Client: The target is a bacterial DUF5131 family protein, or possibly one domain of it, and the binder is a nanobody.

Target sequence: MTYNDENVWMGVTVTRASEKKRLKELKGHIRSKHYHATFEPLFEDVGEIDLEGYEWTVIGTETGKRKGKVDANPEWVLHIVEQAKRNHIPVFMKEDLLPIMGEDRMIQELPEQFIEKIWKRK

Starting nanobody: EVQLVESGGGLVQPGRSLTLSCAASGFSSPFVLMGWYRQAPGKQRELVAAILDGIINYADSVKGRFTISRDNAKNSIYLQMNSLRPEDTALYYCAADDILRGGLDYWGQGTQVTVSS

Folding the sequences together gives this model.
């Protein structure tokens, strides 16, 4: 399946290390001009991940009051950040990570395409 | 089907406050840019405030007076407008954009805010 629309972003969610194969499977099954990877809710350190071809990473933690709820560990979040930075991929930490990361460690980067759309719309 | 339902406009005296509300439905994306725009007679529509998750942007002319907020459970945004001035008089539009799904813009019909003595 191929998506040629410049504005369509295809994405995959990875919440645990056992799910990281989804990153490669998405690219293998769906051709798109843009890919994003979402790590929300983050339940554990996902380990080494292959971000080749991805242009945005989103990270978040479980919210709400579910029994057995898991709050993300800052080290798990930073492990994803390091890998995204090595690949020159913007990182977006959702607001629910603020209590966990603190203001000084929050990263909320957007792809250039979105910056123009969000802030320059008239 | 995406719908935006606005409320809260009215006629108020300078220095008073209003709260605008916009309820959104029909989005399936975790990333919906929402915001308030306004258009005064004879002028171009302009951004007032926009919000994406926790990221907020304000027009310079309203910073410190207006506050945008979002209630994710109700899928709604609000605009608290304090210290209103006659130059804030405009038709205020709620707008939404599913930024991952091709940049489709959705607009409400607008709610009138009139600030006059």
């Amino acid at each position: 399946m191929t998506y040629n629309d410049e504005n369509v972003w295809m994405g995959v969610t990875v919440t645990r290390a056992s799910e990281k194969k989804r990153l490669k499977e998405l690219k293998g099954h769906i051709r798109s001009k843009h890919y994003h990877a979402t790590f929300e809710p983050l339940f554990e350190d996902v380990g080494e991940i292959d971000l080749e071809g991805y242009e945005w990473t989103v990270i978040g933690t479980e919210t709400g009051k579910r029994k057995g709820k898991v709050d993300a560990n800052p080290e798990w979040v930073l492990h994803i950040v390091e890998q995204a930075k090595r690949n020159h991929i913007p990182v977006f930490m959702k607001e629910d990570l603020l209590p966990i990361m603190g203001e000084d460690r929050m990263i909320q980067e957007l792809p250039e395409q979105f910056i123009e759309k969000i802030w320059k719309r008239k | 089907e995406v719908q935006l339902v606005e409320s809260g406009g009215g006629l108020v005296q300078p220095g008073r406050s209003l709260t605008l509300s916009c309820a959104a439905s029909g989005f399936s994306s975790p990333f919906v840019l929402m915001g308030w725009y306004r258009q005064a007679p004879g002028k171009q529509r302009e951004l007032v405030a926009a919000i994406l998750d926790g990221i907020i942007n304000y027009a310079d002319s309203v910073k410190g007076r207006f506050t945008i907020s979002r209630d994710n459970a109700k899928n709604s945004i609000y605009l608290q407008m304090n210290s209103l001035r006659p130059e804030d008089t405009a038709l205020y539009y709620c707008a939404a954009d599913d930024i991952l799904r091709g940049g489709l813009d959705y607009w409400g019909q607008g709610t009138q805010v009139t600030v006059s003595s």

What is the site like?

Consultant: Target strands supply H36, W56, V58 and F92, helices supply F114, K117, I118 and W119, and loops add N7, W9 and R121. The surface is largely hydrophobic, with some positive charges. Nanobody numbering is sequential, without an antibody scheme. All structures and outcomes here are computed predictions, plausible but unmeasured.

Client: With D97→S and G102→N in CDR3, would the binder hold the target more firmly?

Consultant: No, about as firmly as before, by prediction. Binder D97 forms a salt bridge with target K117, and serine substitutes a hydrogen bond, which may compensate. Binder G102 only grazes the target, and asparagine makes no lasting contact. The starting design remains the parent, meaning the best so far and the basis of the next mutant.

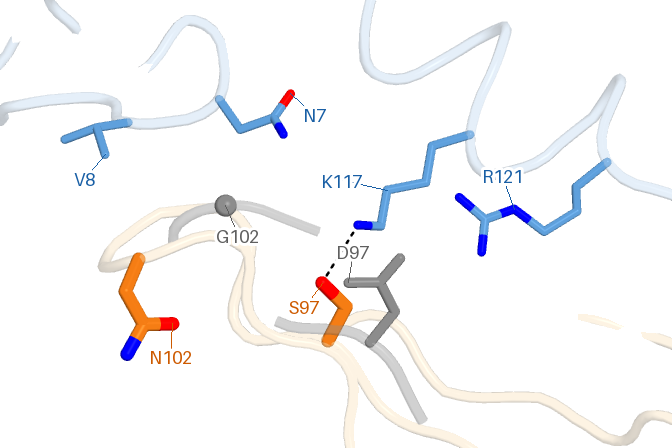
D97→S and G102→N near target N7, V8, K117 and R121, with old side chains gray, new ones orange and target residues blue. These views use one predicted model apiece and draw its polar contacts as dashes; the text follows the consensus of the predictions, so the two can differ.

Client: What is the verdict on N57→D with I99→Q?

Consultant: Detrimental, in the model. In the parent, N57 of CDR2 rests against target W119, and I99 of CDR3 against target F114. The mutant cannot be placed reliably. Added charge and polarity probably suit these aromatic partners poorly, but either swap could be responsible.

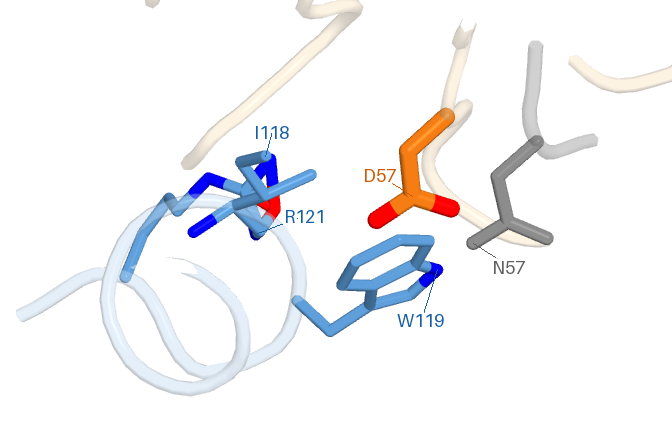
N57→D beside target I118, W119 and R121.

Client: Is the D53→V mutant a poorer binder than the parent?

Consultant: No, it is predicted to be better, and becomes the parent. In CDR2, D53 touches target F92 and K94 and hydrogen-bonds to the backbone of E95, but sits near that residue's negative charge. Valine keeps only the F92 contact. Removing repulsion and offering the ring a nonpolar partner plausibly outweigh the lost bond. Nearby, binder L52 gains target I118, while binder I55 trades target F92 and Q108 for L110.

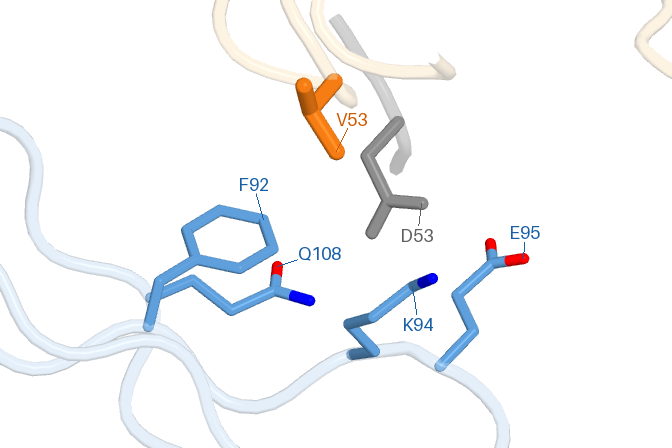
D53→V with target F92, K94, E95 and Q108.

Client: Would F31→Y and L100→I tighten the hold?

Consultant: No, the predicted hold is far weaker, with no dependable pose. In the parent, F31 of CDR1 lies against target W56, V58 and F92. L100 of CDR3 nestles among target W9, H36, W56 and F114, its backbone bonded to that of W9. Even an added hydroxyl or a shifted branch may disturb such fits, though I cannot separate their effects.

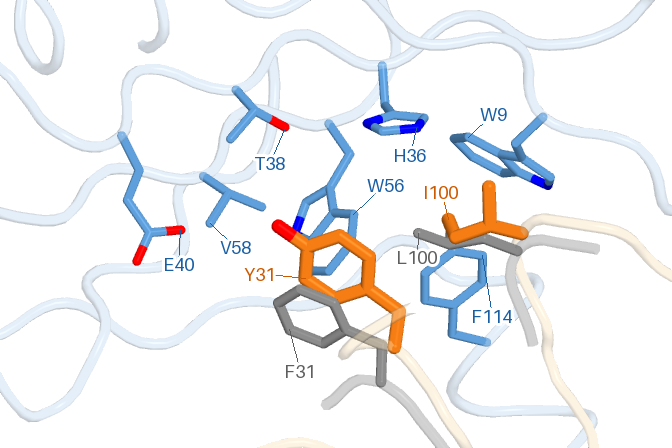
F31→Y and L100→I among target W9, H36, W56, V58 and F114.

Client: And the verdict on F31→I with D97→Y?

Consultant: Strongly detrimental, as modelled. The binder gives up its ring against target W56, V58 and F92, along with the acid that now pairs with target K117 and R121. Either loss could matter, and the mutant's placement is too uncertain to show new contacts.

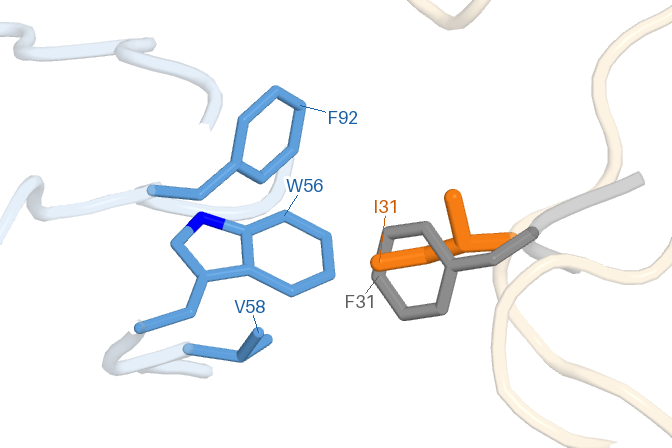
F31→I beside target W56, V58 and F92.

Client: Does R101→D make a poorer binder?

Consultant: No, the prediction is an equivalent one, so the parent stays. In CDR3, R101 has no stable partner, and aspartate merely brushes target N7. Reversing the charge probably matters little because this side chain is so weakly engaged.

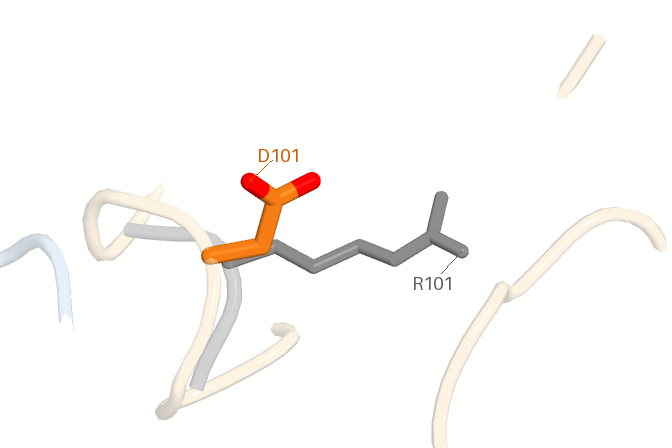
R101→D, with no target residue close enough to draw.

Client: Would D97→E with I99→M give a firmer grip?

Consultant: Yes, a firmer one is predicted, and both swaps carry forward. Binder E97 retains the salt bridges to target K117 and R121, and its longer chain also packs against K117. Flexible M99 keeps isoleucine's contacts with target F114 and K117, while framework L47 gains target K122. Better reach may explain the gain, but the credit belongs to the pair.

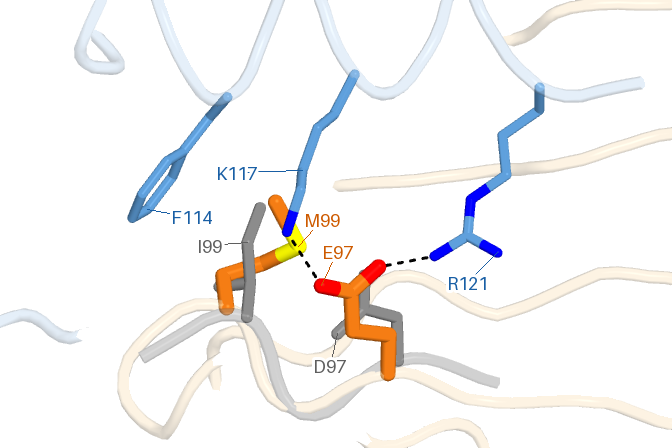
D97→E and I99→M with target F114, K117 and R121.

Client: How do you judge G54→K with R101→L?

Consultant: Beneficial, by prediction, making this the new parent. G54 in CDR2 has no persistent contact, and lysine just reaches target E95 and Q108. Binder L101 skims target N7 and V8, where arginine skims N7. Such faint contacts do not explain the improvement.

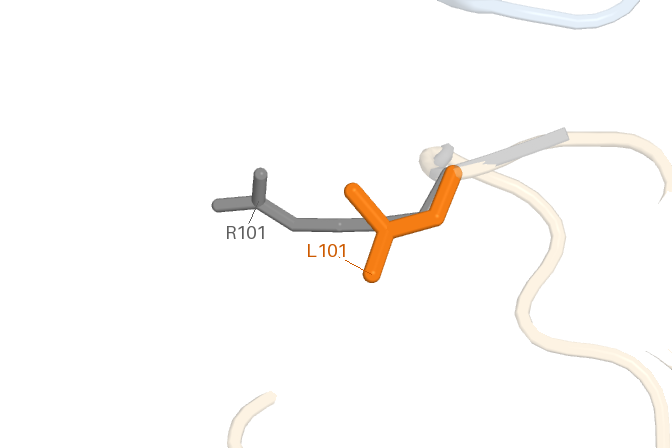
R101→L, with no target residue within drawing range.

Client: Is the L104→Y mutant poorer than its parent?

Consultant: No, it is computed to bind better, and Y104 is kept. Neither leucine nor tyrosine at this CDR3 position touches the target consistently, so the contacts offer no reason.

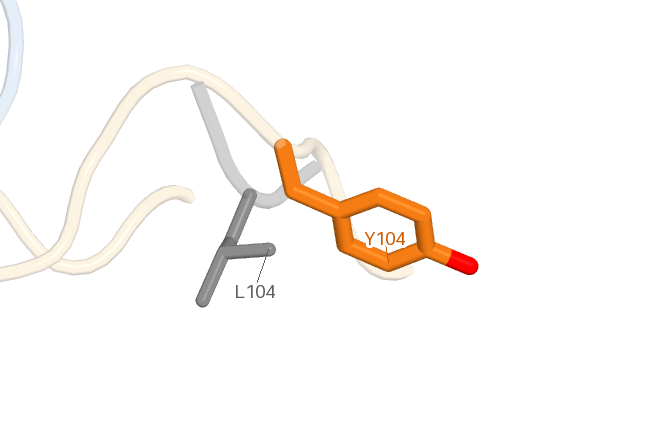
L104→Y, with no target residue near enough to show.

Client: Would the binder hold on more firmly with E97→I?

Consultant: No, far less firmly, the model suggests. Isoleucine still lies against target K117 and R121 but cannot form glutamate's salt bridges, and binder L47 loses target R121 and K122. Since hydrogen-bonding serine is tolerated in an earlier pair, I infer that these positive residues need a polar partner, and packing alone is insufficient.

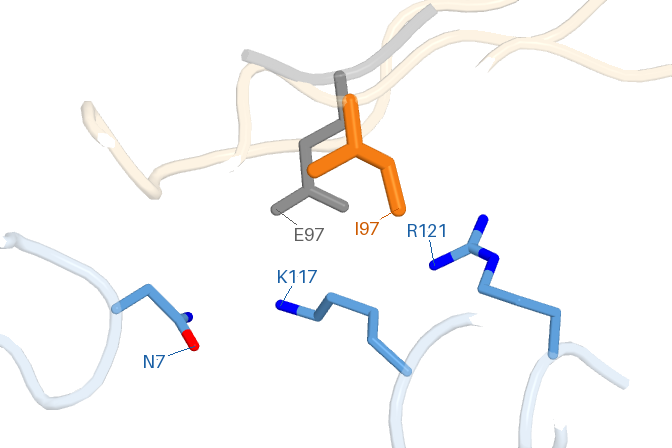
E97→I near target N7, K117 and R121.

Client: What is the verdict on G102→N with G103→D?

Consultant: Detrimental, as predicted. Binder G103 hardly meets the target, whereas aspartate gains a hydrogen bond to target N7 and a salt bridge to K117. However, binder G102 by now has a backbone hydrogen bond with target N7, which asparagine loses. That loss may outweigh the gains. It would also explain why G102→N seems harmless in the starting design, which has no such bond.

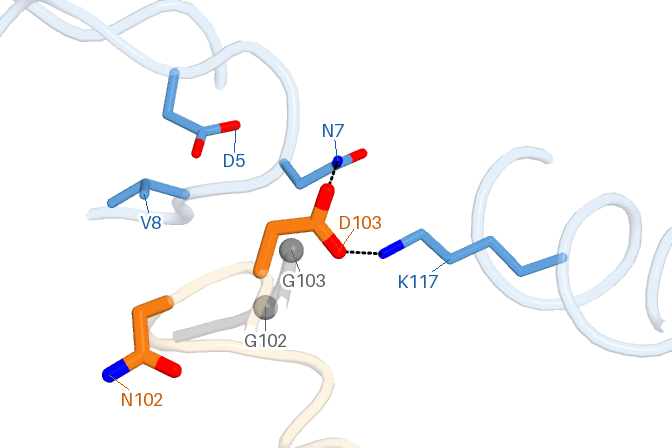
G102→N and G103→D near target D5, N7, V8 and K117.

Client: Is G102→T alone a poorer binder than the parent?

Consultant: Yes, it is expected to be poorer. Threonine only grazes target N7 and V8, and the backbone bond to N7 disappears. Glycine can adopt backbone angles that other residues resist, which may be what this bond requires.

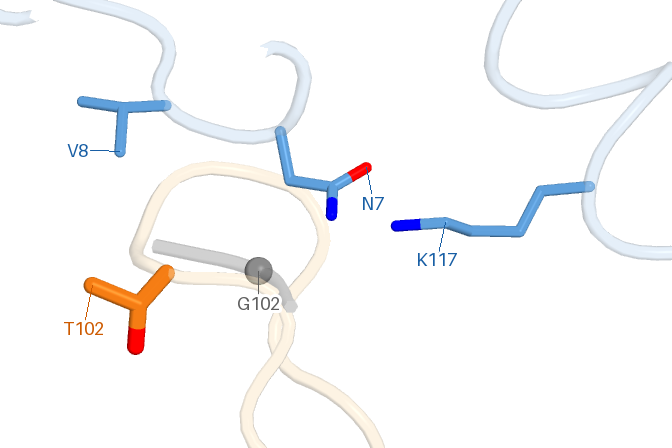
G102→T beside target N7, V8 and K117.

Client: Would L52→I strengthen the hold?

Consultant: No, the modelled hold is about the same, and L52 stays. Either isomer at this CDR2 position sits against target L110, F114 and I118, so the patch apparently accepts both shapes. A new contact between binder A50 and target I118 brings no clear benefit.

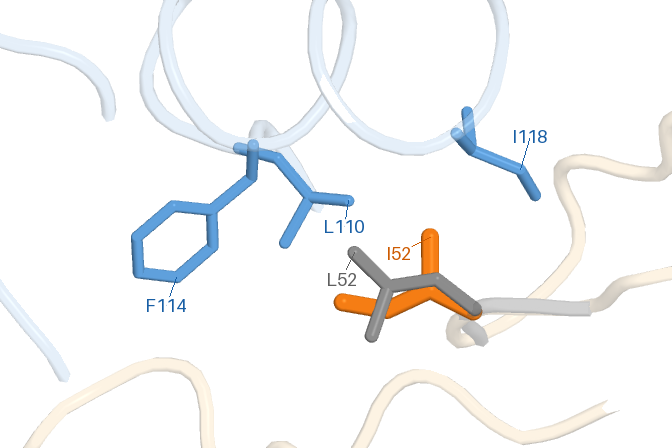
L52→I against target L110, F114 and I118.

Client: Your verdict on L100→H?

Consultant: Severely detrimental, in the prediction. Leucine contacts target W9, H36 and W56, while histidine retains only H36. The backbone bond to target W9 goes, as does the one from binder G102 to target N7. A flat, polar ring probably fits poorly by the tryptophans and unseats this stretch of CDR3.

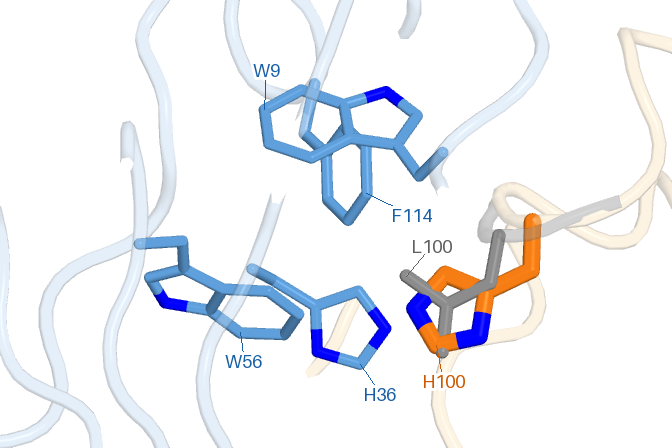
L100→H among target W9, H36, W56 and F114.

Client: Is the mutant with M99→L and Y104→E a poorer binder?

Consultant: Yes, poorer by computation. Binder L99 keeps target F114 but lacks methionine's contact with K117, and binder L100 exchanges target H36 for F114. Position 104 still has no steady partner, yet tyrosine there helps on its own, so either swap could carry the cost.

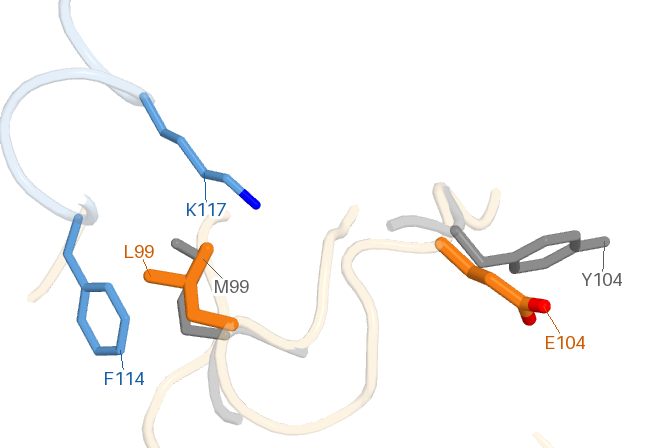
M99→L and Y104→E, with target F114 and K117.

Client: Would M99→W grip the target more firmly?

Consultant: No, the expected grip is much weaker. Tryptophan keeps target F114 and K117 and adds I118, but binder L33 loses target K117 and I118, and binder L52 loses target L110. The bulky ring seems to gain its contact by displacing its neighbours.

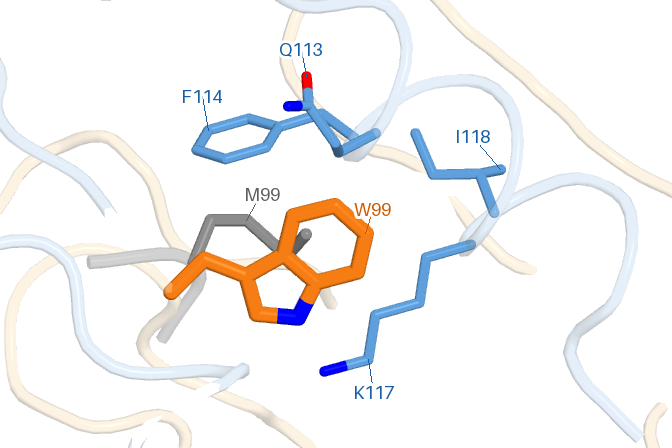
M99→W beside target Q113, F114, K117 and I118.

Client: How do I51→F and N57→S fare together?

Consultant: They are predicted to be highly detrimental. In CDR2, I51 makes no regular contact, and phenylalanine scarcely reaches target I118. Binder N57 hydrogen-bonds to the backbone of target I118 and leans on W119, whereas serine just packs against I118. Binder L47 also loses target K122, and binder G102 its bond to target N7. Serine may be too short, or phenylalanine may distort the loop.

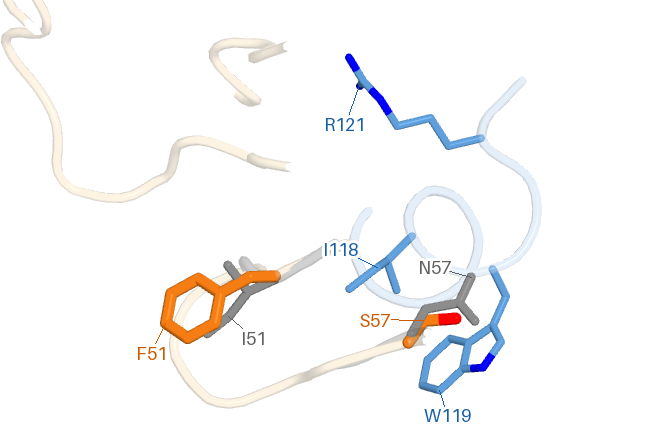
I51→F and N57→S near target I118, W119 and R121.

Client: Do I56→L and G103→E make a poorer binder?

Consultant: Yes, a poorer one in the model. Binder position 56 stays at the fringe of target W119, with leucine also brushing I118. Binder E103 loses glycine's faint contacts with target N7 and K117. The bond from binder G102 to target N7 vanishes again, a possible cause, though neither swap is isolated.

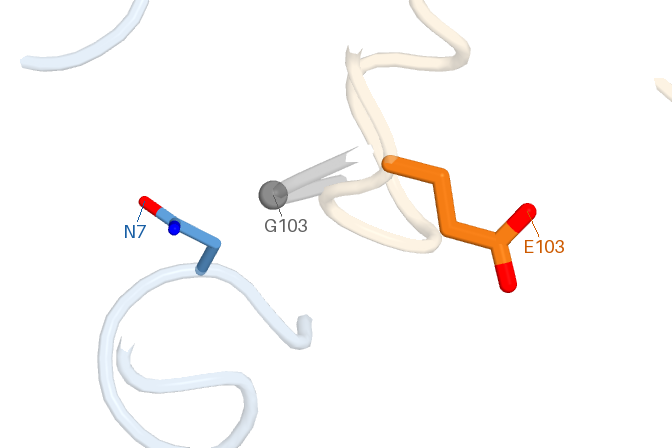
G103→E near target N7.

Client: Which design is best overall?

Consultant: The parent carrying D53→V, G54→K, D97→E, I99→M, R101→L and L104→Y. It is predicted to bind far better than the start, with a confidently modelled interface.

Final sequence: EVQLVESGGGLVQPGRSLTLSCAASGFSSPFVLMGWYRQAPGKQRELVAAILVKIINYADSVKGRFTISRDNAKNSIYLQMNSLRPEDTALYYCAAEDMLLGGYDYWGQGTQVTVSS

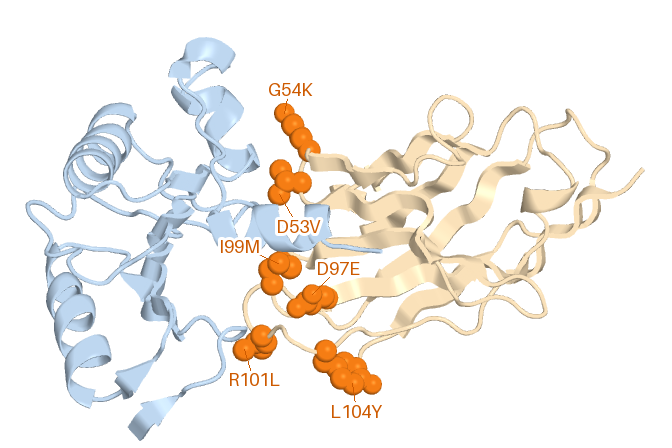
The whole final complex, with the target pale blue, the binder pale orange and side chains that differ from the start as orange spheres.

Client: So what does this target want from a binder?

Consultant: The predictions favor well-fitted hydrophobic side chains. Binder F31 covers target W56, V58 and F92, and binder L100 fits against target W9, H36 and W56. Position 53 suits valine beside target F92, position 52 takes leucine or isoleucine, and position 99 prefers flexible methionine against target F114 and K117.

They also favor polar anchors: an acid at 97 for target K117 and R121, binder D105 pairing with that same arginine, and asparagine at 57 for the backbone of target I118. Glycines at 102 and 103 appear to preserve the backbone bond to target N7. Binder Y104, and K54 with L101, help for reasons the contacts leave open.

The predictions argue against an acid at 53 near target E95, a purely hydrophobic residue at 97, a bulky ring at 99 and histidine at 100. Be wary of any added contact that costs a backbone hydrogen bond or a neighbour's packing.